Minibinder designs against propanediol utilization protein

Target, propanediol utilization protein (possibly a single domain of it): MKKSIGALEFRSISKGIEVSNEVVKKAFVEVSYLKSICPGKFFLIVNGDAGEVKEAIEFGEKLGEKYLVGSFIINSIHHDIINALKGKYSQKNIEDKAIGIMETGKVSSGILALDKTLKSSEVNLVKLQLAFGIGGKLVYIVSGDLSSVENGMREGQSILQEKDIINVSIIPFVHSEIAKNLIK

Starting binder: ERLSDFSDEERAEVYRILAREAGDKVSRPVASQLSDEQFELRDRFRRAYRAETGISPLDAYLAQ

This is the structural model for those sequences.
Amino acid sequence: MKKSIGALEFRSISKGIEVSNEVVKKAFVEVSYLKSICPGKFFLIVNGDAGEVKEAIEFGEKLGEKYLVGSFIINSIHHDIINALKGKYSQKNIEDKAIGIMETGKVSSGILALDKTLKSSEVNLVKLQLAFGIGGKLVYIVSGDLSSVENGMREGQSILQEKDIINVSIIPFVHSEIAKNLIK
Amino acid sequence: ERLSDFSDEERAEVYRILAREAGDKVSRPVASQLSDEQFELRDRFRRAYRAETGISPLDAYLAQ
């Protein structure tokens, strides 16, 4: 069935952990992501059916109070994104392949773009990273043949406003030394 | 509270809310979209519906 994700960002790690514990007791959801991303900030992402996710996130918003930085729900997302949030990738080999790199200033925008990229082309998700230094909040990397990567990145960009994009890069043939260090 | 305890007017309001929620790809802010009265009504209905059917009314709405 179609899966949804819901996210809560907190300005307190201890409060974020406390609220996360209550959220997962409230509804039938699974944790996809539970980590601090910057000093003093904490992210919970859950997945499940849309109604369960909505109930969970609404409850967490109420419990978070002044510590809540933001929240979002994204419905009907590609299952590879849920797996990647948990640190699991179905494909691993990027030797002799093109890669596309999307960097966005918002987690929600980046996940929406990634969903579009994955649904629009035959590419593999090889890295999904939240919190990327000072400049970015989300980076995704997909691999495949060049035409598929070009199409997928174009489709992902098409749903973003320019202000949400930090940068987009396409590398037609990734050097092996770079490749083996990117998938670590 | 049972599903049979909700009036036709209350049911109509809940289904208007569900229709709006079903259309969302991304929801922000999640909870503040409803008045306190709408939130309470939808939550009462949600609890009754899950107790009798085992699923949330939004998930049932989306499945049709």

All structures and binding effects described here were predicted by computation, and none was measured.

The first design made E21→D in the binder's first helix and Q33→R in a loop. The starting binder could not be placed reliably on the target, so neither old residue had known contacts. The pair was computed to be favorable and became the parent sequence. D21 formed a salt bridge with target K54, while R33 found no lasting partner. The shorter acid may have suited K54, despite lying near target E58.

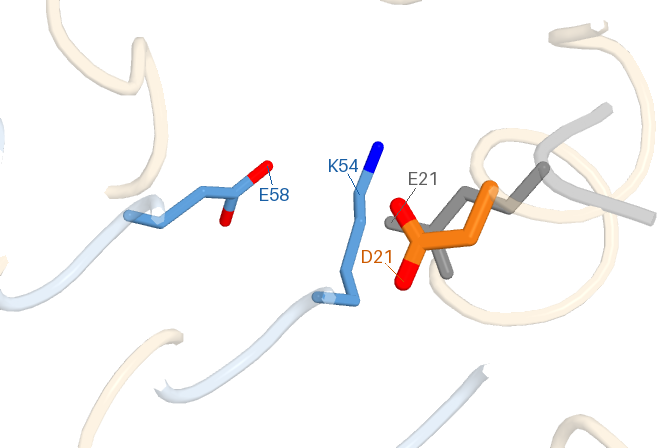
E21→D beside target K54 and E58, with the old side chain gray, the new one orange and target residues blue. In every panel, a dashed line is a polar contact in that particular model; the description keeps to bonds found in a majority of the models.

G23→S and A31→S replaced two binder loop residues that had no stable hold on the target. This design ranked higher, and both changes were kept. Neither serine engaged the target, so the contacts did not explain the gain.

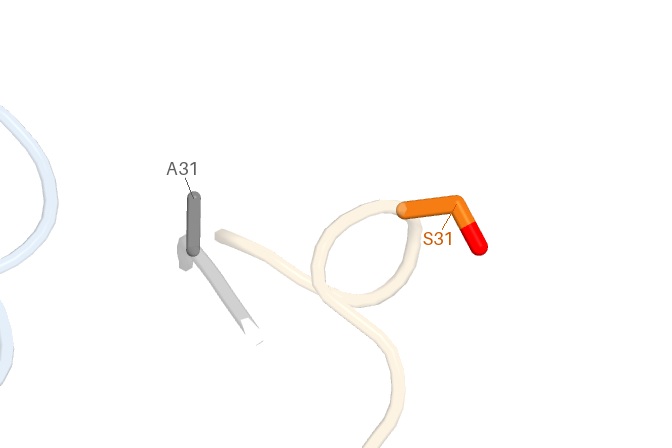
A31→S, with the old binder overlaid on the new pose and no target residue near enough to draw.

The next design combined D43→M, R46→K, D59→E and L62→K. In the binder's second helix, D43 had paired with target K26, and R46 had bridged to target E52 and E55 and hydrogen-bonded to the K26 backbone. In the third helix, D59 had bonded to the backbone of target A50 and G51, and L62 had grazed A50. By the model, the result was far less likely to bind, and it was dropped. No reliable pose remained. Lysine and glutamate preserved charge at 46 and 59, but may have lacked the geometry those bonds needed.

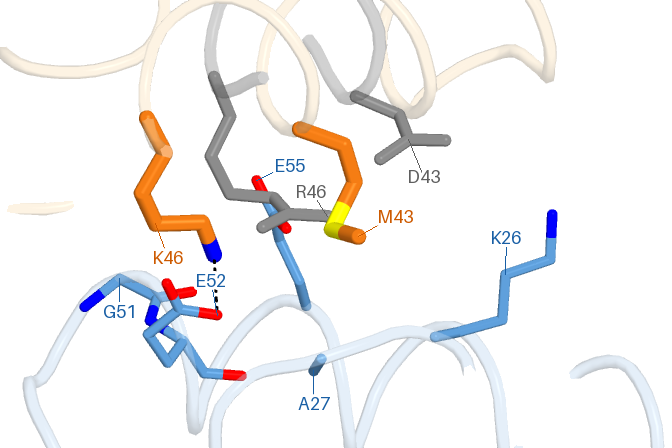
R46→K and D43→M with target K26, A27, G51, E52 and E55.

S27→V, D36→W, D43→S and R50→L were tried together. Loop residue S27 had brushed target S71. Along the second helix, D36 had paired with target K62, D43 with target K26, and R50 with target D49 and E52 while resting on F28. The set was computed to be favorable and was carried forward. V27 now lay against target F72, W36 against F59 and K62, and L50 against F28, while S43 hydrogen-bonded to K26 and E55. Binder R33 also gained a salt bridge to target E61, although binder R46 and R47 lost bonds to the K26 backbone. Covering exposed phenylalanines and removing an acid beside target E55 probably helped, but no change could be credited alone.

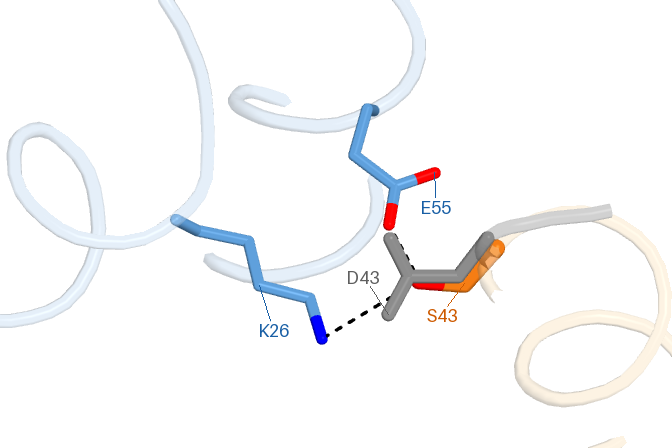
D43→S with target K26 and E55.

V30→R altered a binder loop residue with no regular partner, and R47→L removed a second-helix positive charge near target K26. The model rated this design more likely to bind, making it the parent sequence. R30 just reached target E65, and L47 made no lasting contact. Binder R28 newly packed against target E58 and E61 and formed a backbone hydrogen bond with S71. Less repulsion from K26 and a better seated loop were both plausible reasons.

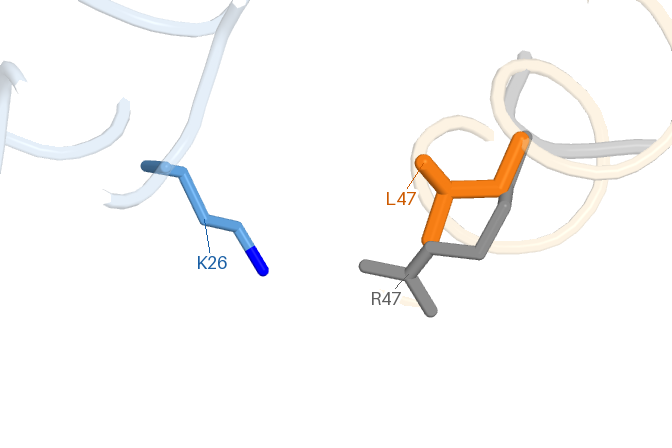
R47→L with target K26.

K25→D changed a binder loop residue that lacked stable contacts, and L62→M changed the leucine at the edge of target A50. The ranking was essentially unchanged, so the parent sequence stayed. D25 grazed target I73, M62 rested on N75, and binder R28 picked up F72. These contacts apparently added little overall.

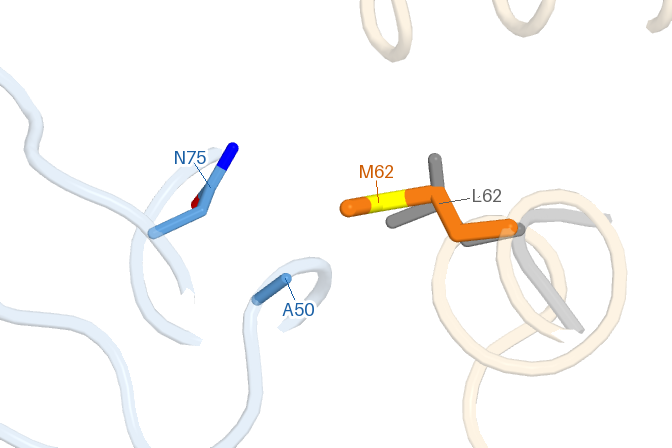
L62→M with target A50 and N75.

R28→I and L34→S both fell in the long loop after the binder's first helix. R28 had formed salt bridges with target E58 and E61, packed on I73 and bonded to the S71 backbone, while the L34 backbone had bonded to target K62. The pair was computed to be strongly unfavorable and was discarded. The model could no longer place the binder with confidence. Isoleucine cannot pair with glutamates, which was the likelier cause, though serine may also have loosened the loop.

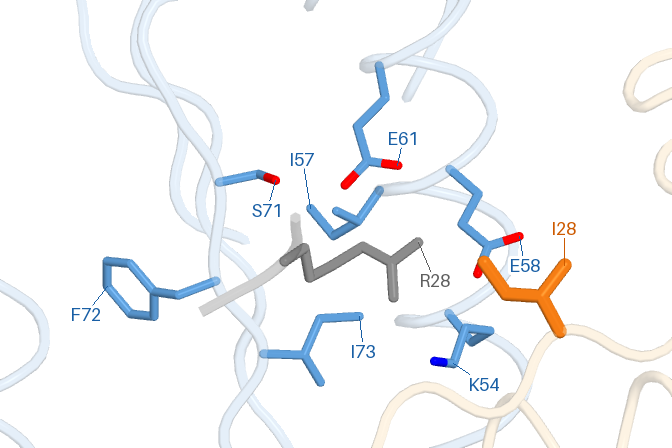
R28→I overlaid on the earlier pose, with target K54, I57, E58, E61, S71, F72 and I73.

In the second helix, W36→Y replaced the ring lying on target F59 and K62, and R42→K replaced an arginine bridging target E55 and E58. This design ranked far lower and was not kept. Y36 left F59 and only skimmed K62, and K42 paired with E58 alone. Binder S56 also lost its bond to target E52. Tyrosine's smaller ring and lysine's single amino group probably could not span what their predecessors had.

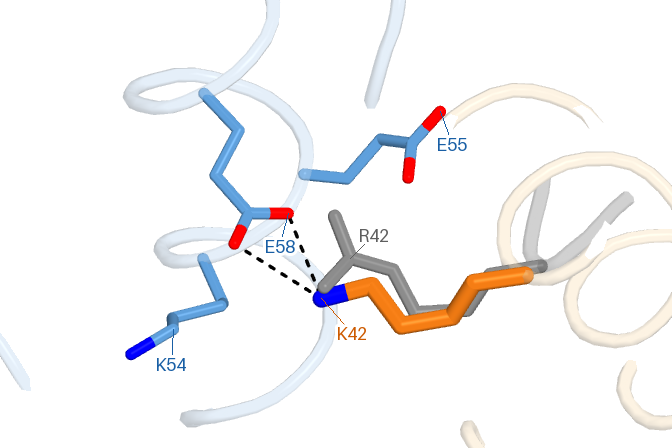
R42→K with target K54, E55 and E58.

Another design joined D24→F, R28→H, L50→D and S56→D. Binder D24 had paired with target K54, R28 with E58 and E61, L50 had covered F28, and loop residue S56 had sat on G51 and bonded to E52. It was much less likely to bind, by the model, and was set aside. Its pose was too uncertain to read. Besides removing salt bridges, the changes put acids where target D49 and E52 could have repelled them.

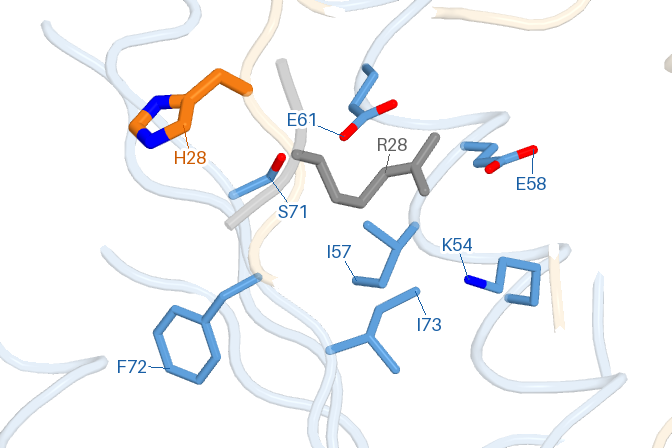
R28→H with target K54, I57, E58, E61, S71, F72 and I73.

L34→F and R46→E replaced the binder leucine whose backbone bonded to target K62 and the arginine that held target E52, E55 and the K26 backbone. The ranking fell steeply, and the parent sequence was retained. No dependable pose emerged. Reversing a charge next to target glutamates seemed the more probable cause.

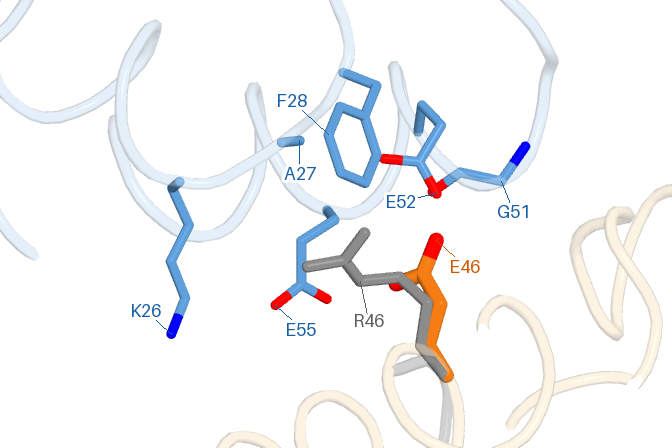
R46→E overlaid on the earlier pose, with target K26, A27, F28, G51, E52 and E55.

K25→D returned with S32→N and S56→N, all in binder loops. K25 and S32 had no consistent partners, whereas S56 had touched target G51 and bonded to E52. The combination was computed to be favorable and became the parent sequence. N56 preserved the serine's contacts and added a hydrogen bond to the G51 backbone. D25 again grazed target I73, and N32 stayed unengaged. The amide's added bond was the most apparent explanation, though it was not tested alone.

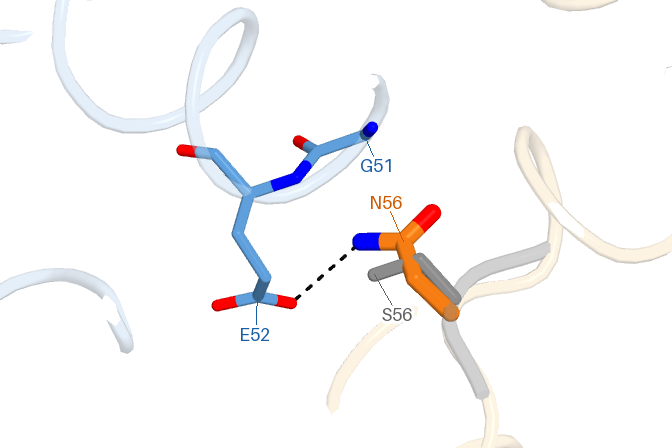
S56→N with target G51 and E52.

W36→Y was then paired with F39→V in the second helix. W36 had covered target F59 and K62, and F39 had nestled among K26, E55, E58, F59 and K62. The model made this design far less likely to bind, and it was abandoned. Y36 again only skimmed K62, and V39 scarcely reached E55 and K62. Binder V26 lost its backbone bond to target I73, and R46 its salt bridge to E55. The smaller side chains probably left the patch around target F59 underfilled.

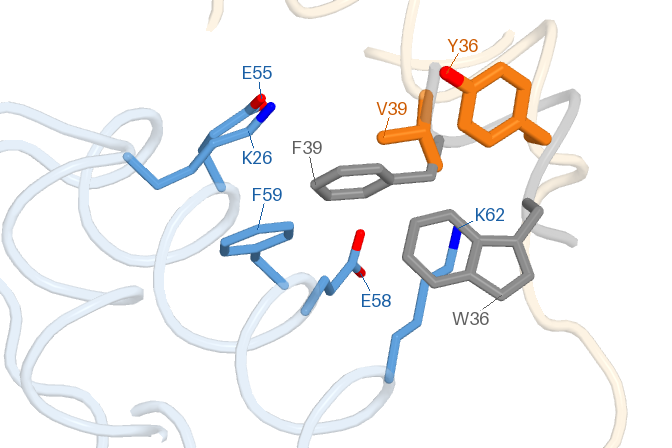
F39→V and W36→Y with target K26, E55, E58, F59 and K62.

R33→H and L34→F changed neighboring binder loop residues, one paired with target E61 and the other bonded through its backbone to target K62. The design ranked lower and was not adopted. H33 lost E61, F34 traded the hydrogen bond for packing on K62, and binder R28 no longer packed on E58 and E61. A short, mostly neutral histidine was probably a poor partner for glutamate. The pose survived with F34, supporting R46→E as the main cause of the earlier collapse.

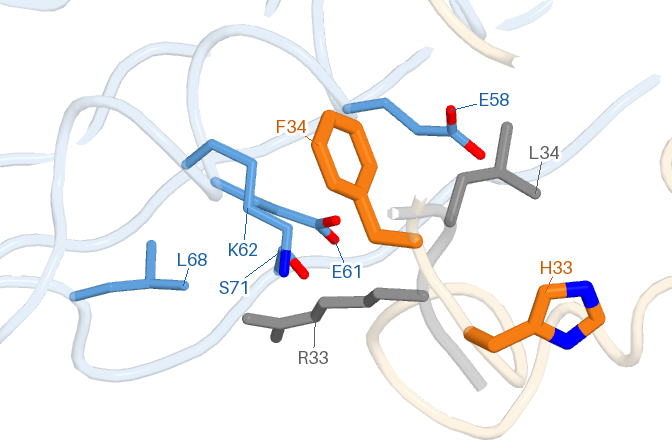
L34→F and R33→H with target E58, E61, K62, L68 and S71.

W36→F, R46→H, L50→H and D59→Y spanned the binder's second and third helices. W36 had rested on target F59 and K62, R46 had held E52 and E55, L50 had covered F28, and D59 had bonded to the backbone of A50 and G51. Together they were computed to be highly unfavorable and were rejected. The binder had no trustworthy placement. Losing R46 fitted the earlier results with lysine and glutamate, but any of the changes could have contributed.

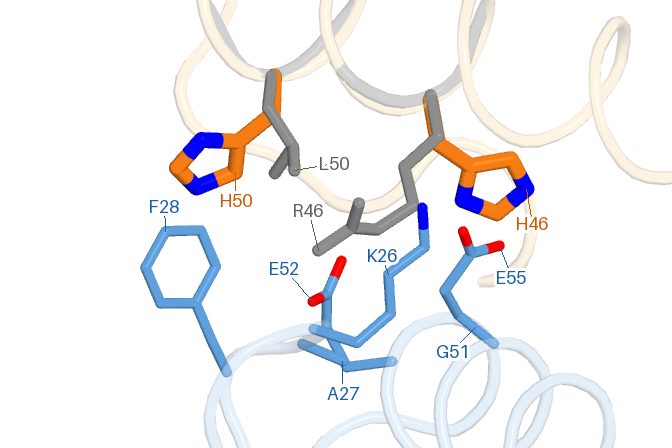
R46→H and L50→H overlaid on the earlier pose, with target K26, A27, F28, G51, E52 and E55.

I55→V shortened a binder loop residue with no firm contact, and D59→V replaced the acid bonded to the backbone of target A50 and G51. By the model, this design was less likely to bind, so the parent sequence stood. V55 stayed unengaged, and V59 only packed on target D49. Salt bridges from binder D21 to target K54 and binder R46 to target E55 also disappeared, although binder R20 gained one to target E58. The backbone bonds of D59 had apparently outweighed its repulsion from D49.

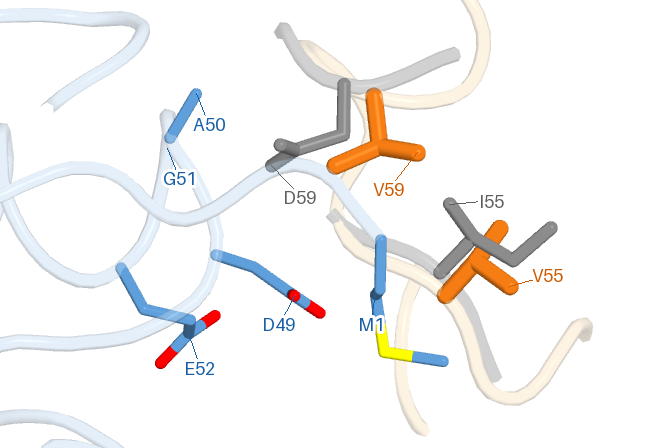
D59→V and I55→V with target M1, D49, A50, G51 and E52.

The best design overall was the one that added K25→D, S32→N and S56→N to the earlier retained changes. It ranked far higher than the start and had a confidently predicted interface.

Final binder: ERLSDFSDEERAEVYRILARDASDDVVRPRSNRLSWEQFELRSRFRLAYLAETGINPLDAYLAQ

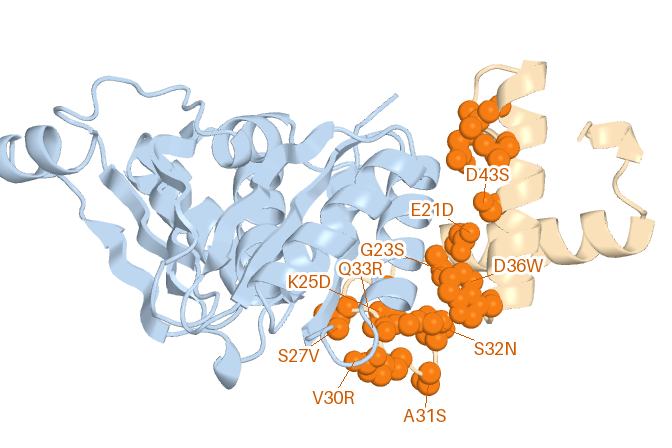
The final complex, with the target pale blue, the binder pale orange and side chains that differ from the start as orange spheres.

Against this target, the predictions favor arginines at binder positions 28, 33, 42 and 46, facing target E52, E55, E58 and E61. They favor large aromatics, W36 and F39, over target F59 and K62, and a nonpolar L50 on target F28. Short polar side chains suit the remaining sites: binder D21 at target K54, S43 between K26 and E55, and N56 and D59 at the backbone around A50 and G51. Binder V26 pairs its backbone with target I73, and L34 bonds through its backbone to target K62. Since changes were always made in groups, each preference is an inference. The predictions argue against replacing those arginines, even with lysine or histidine, shrinking the aromatics, adding acids near target E52 and E55, or giving up the backbone bonds of binder D59.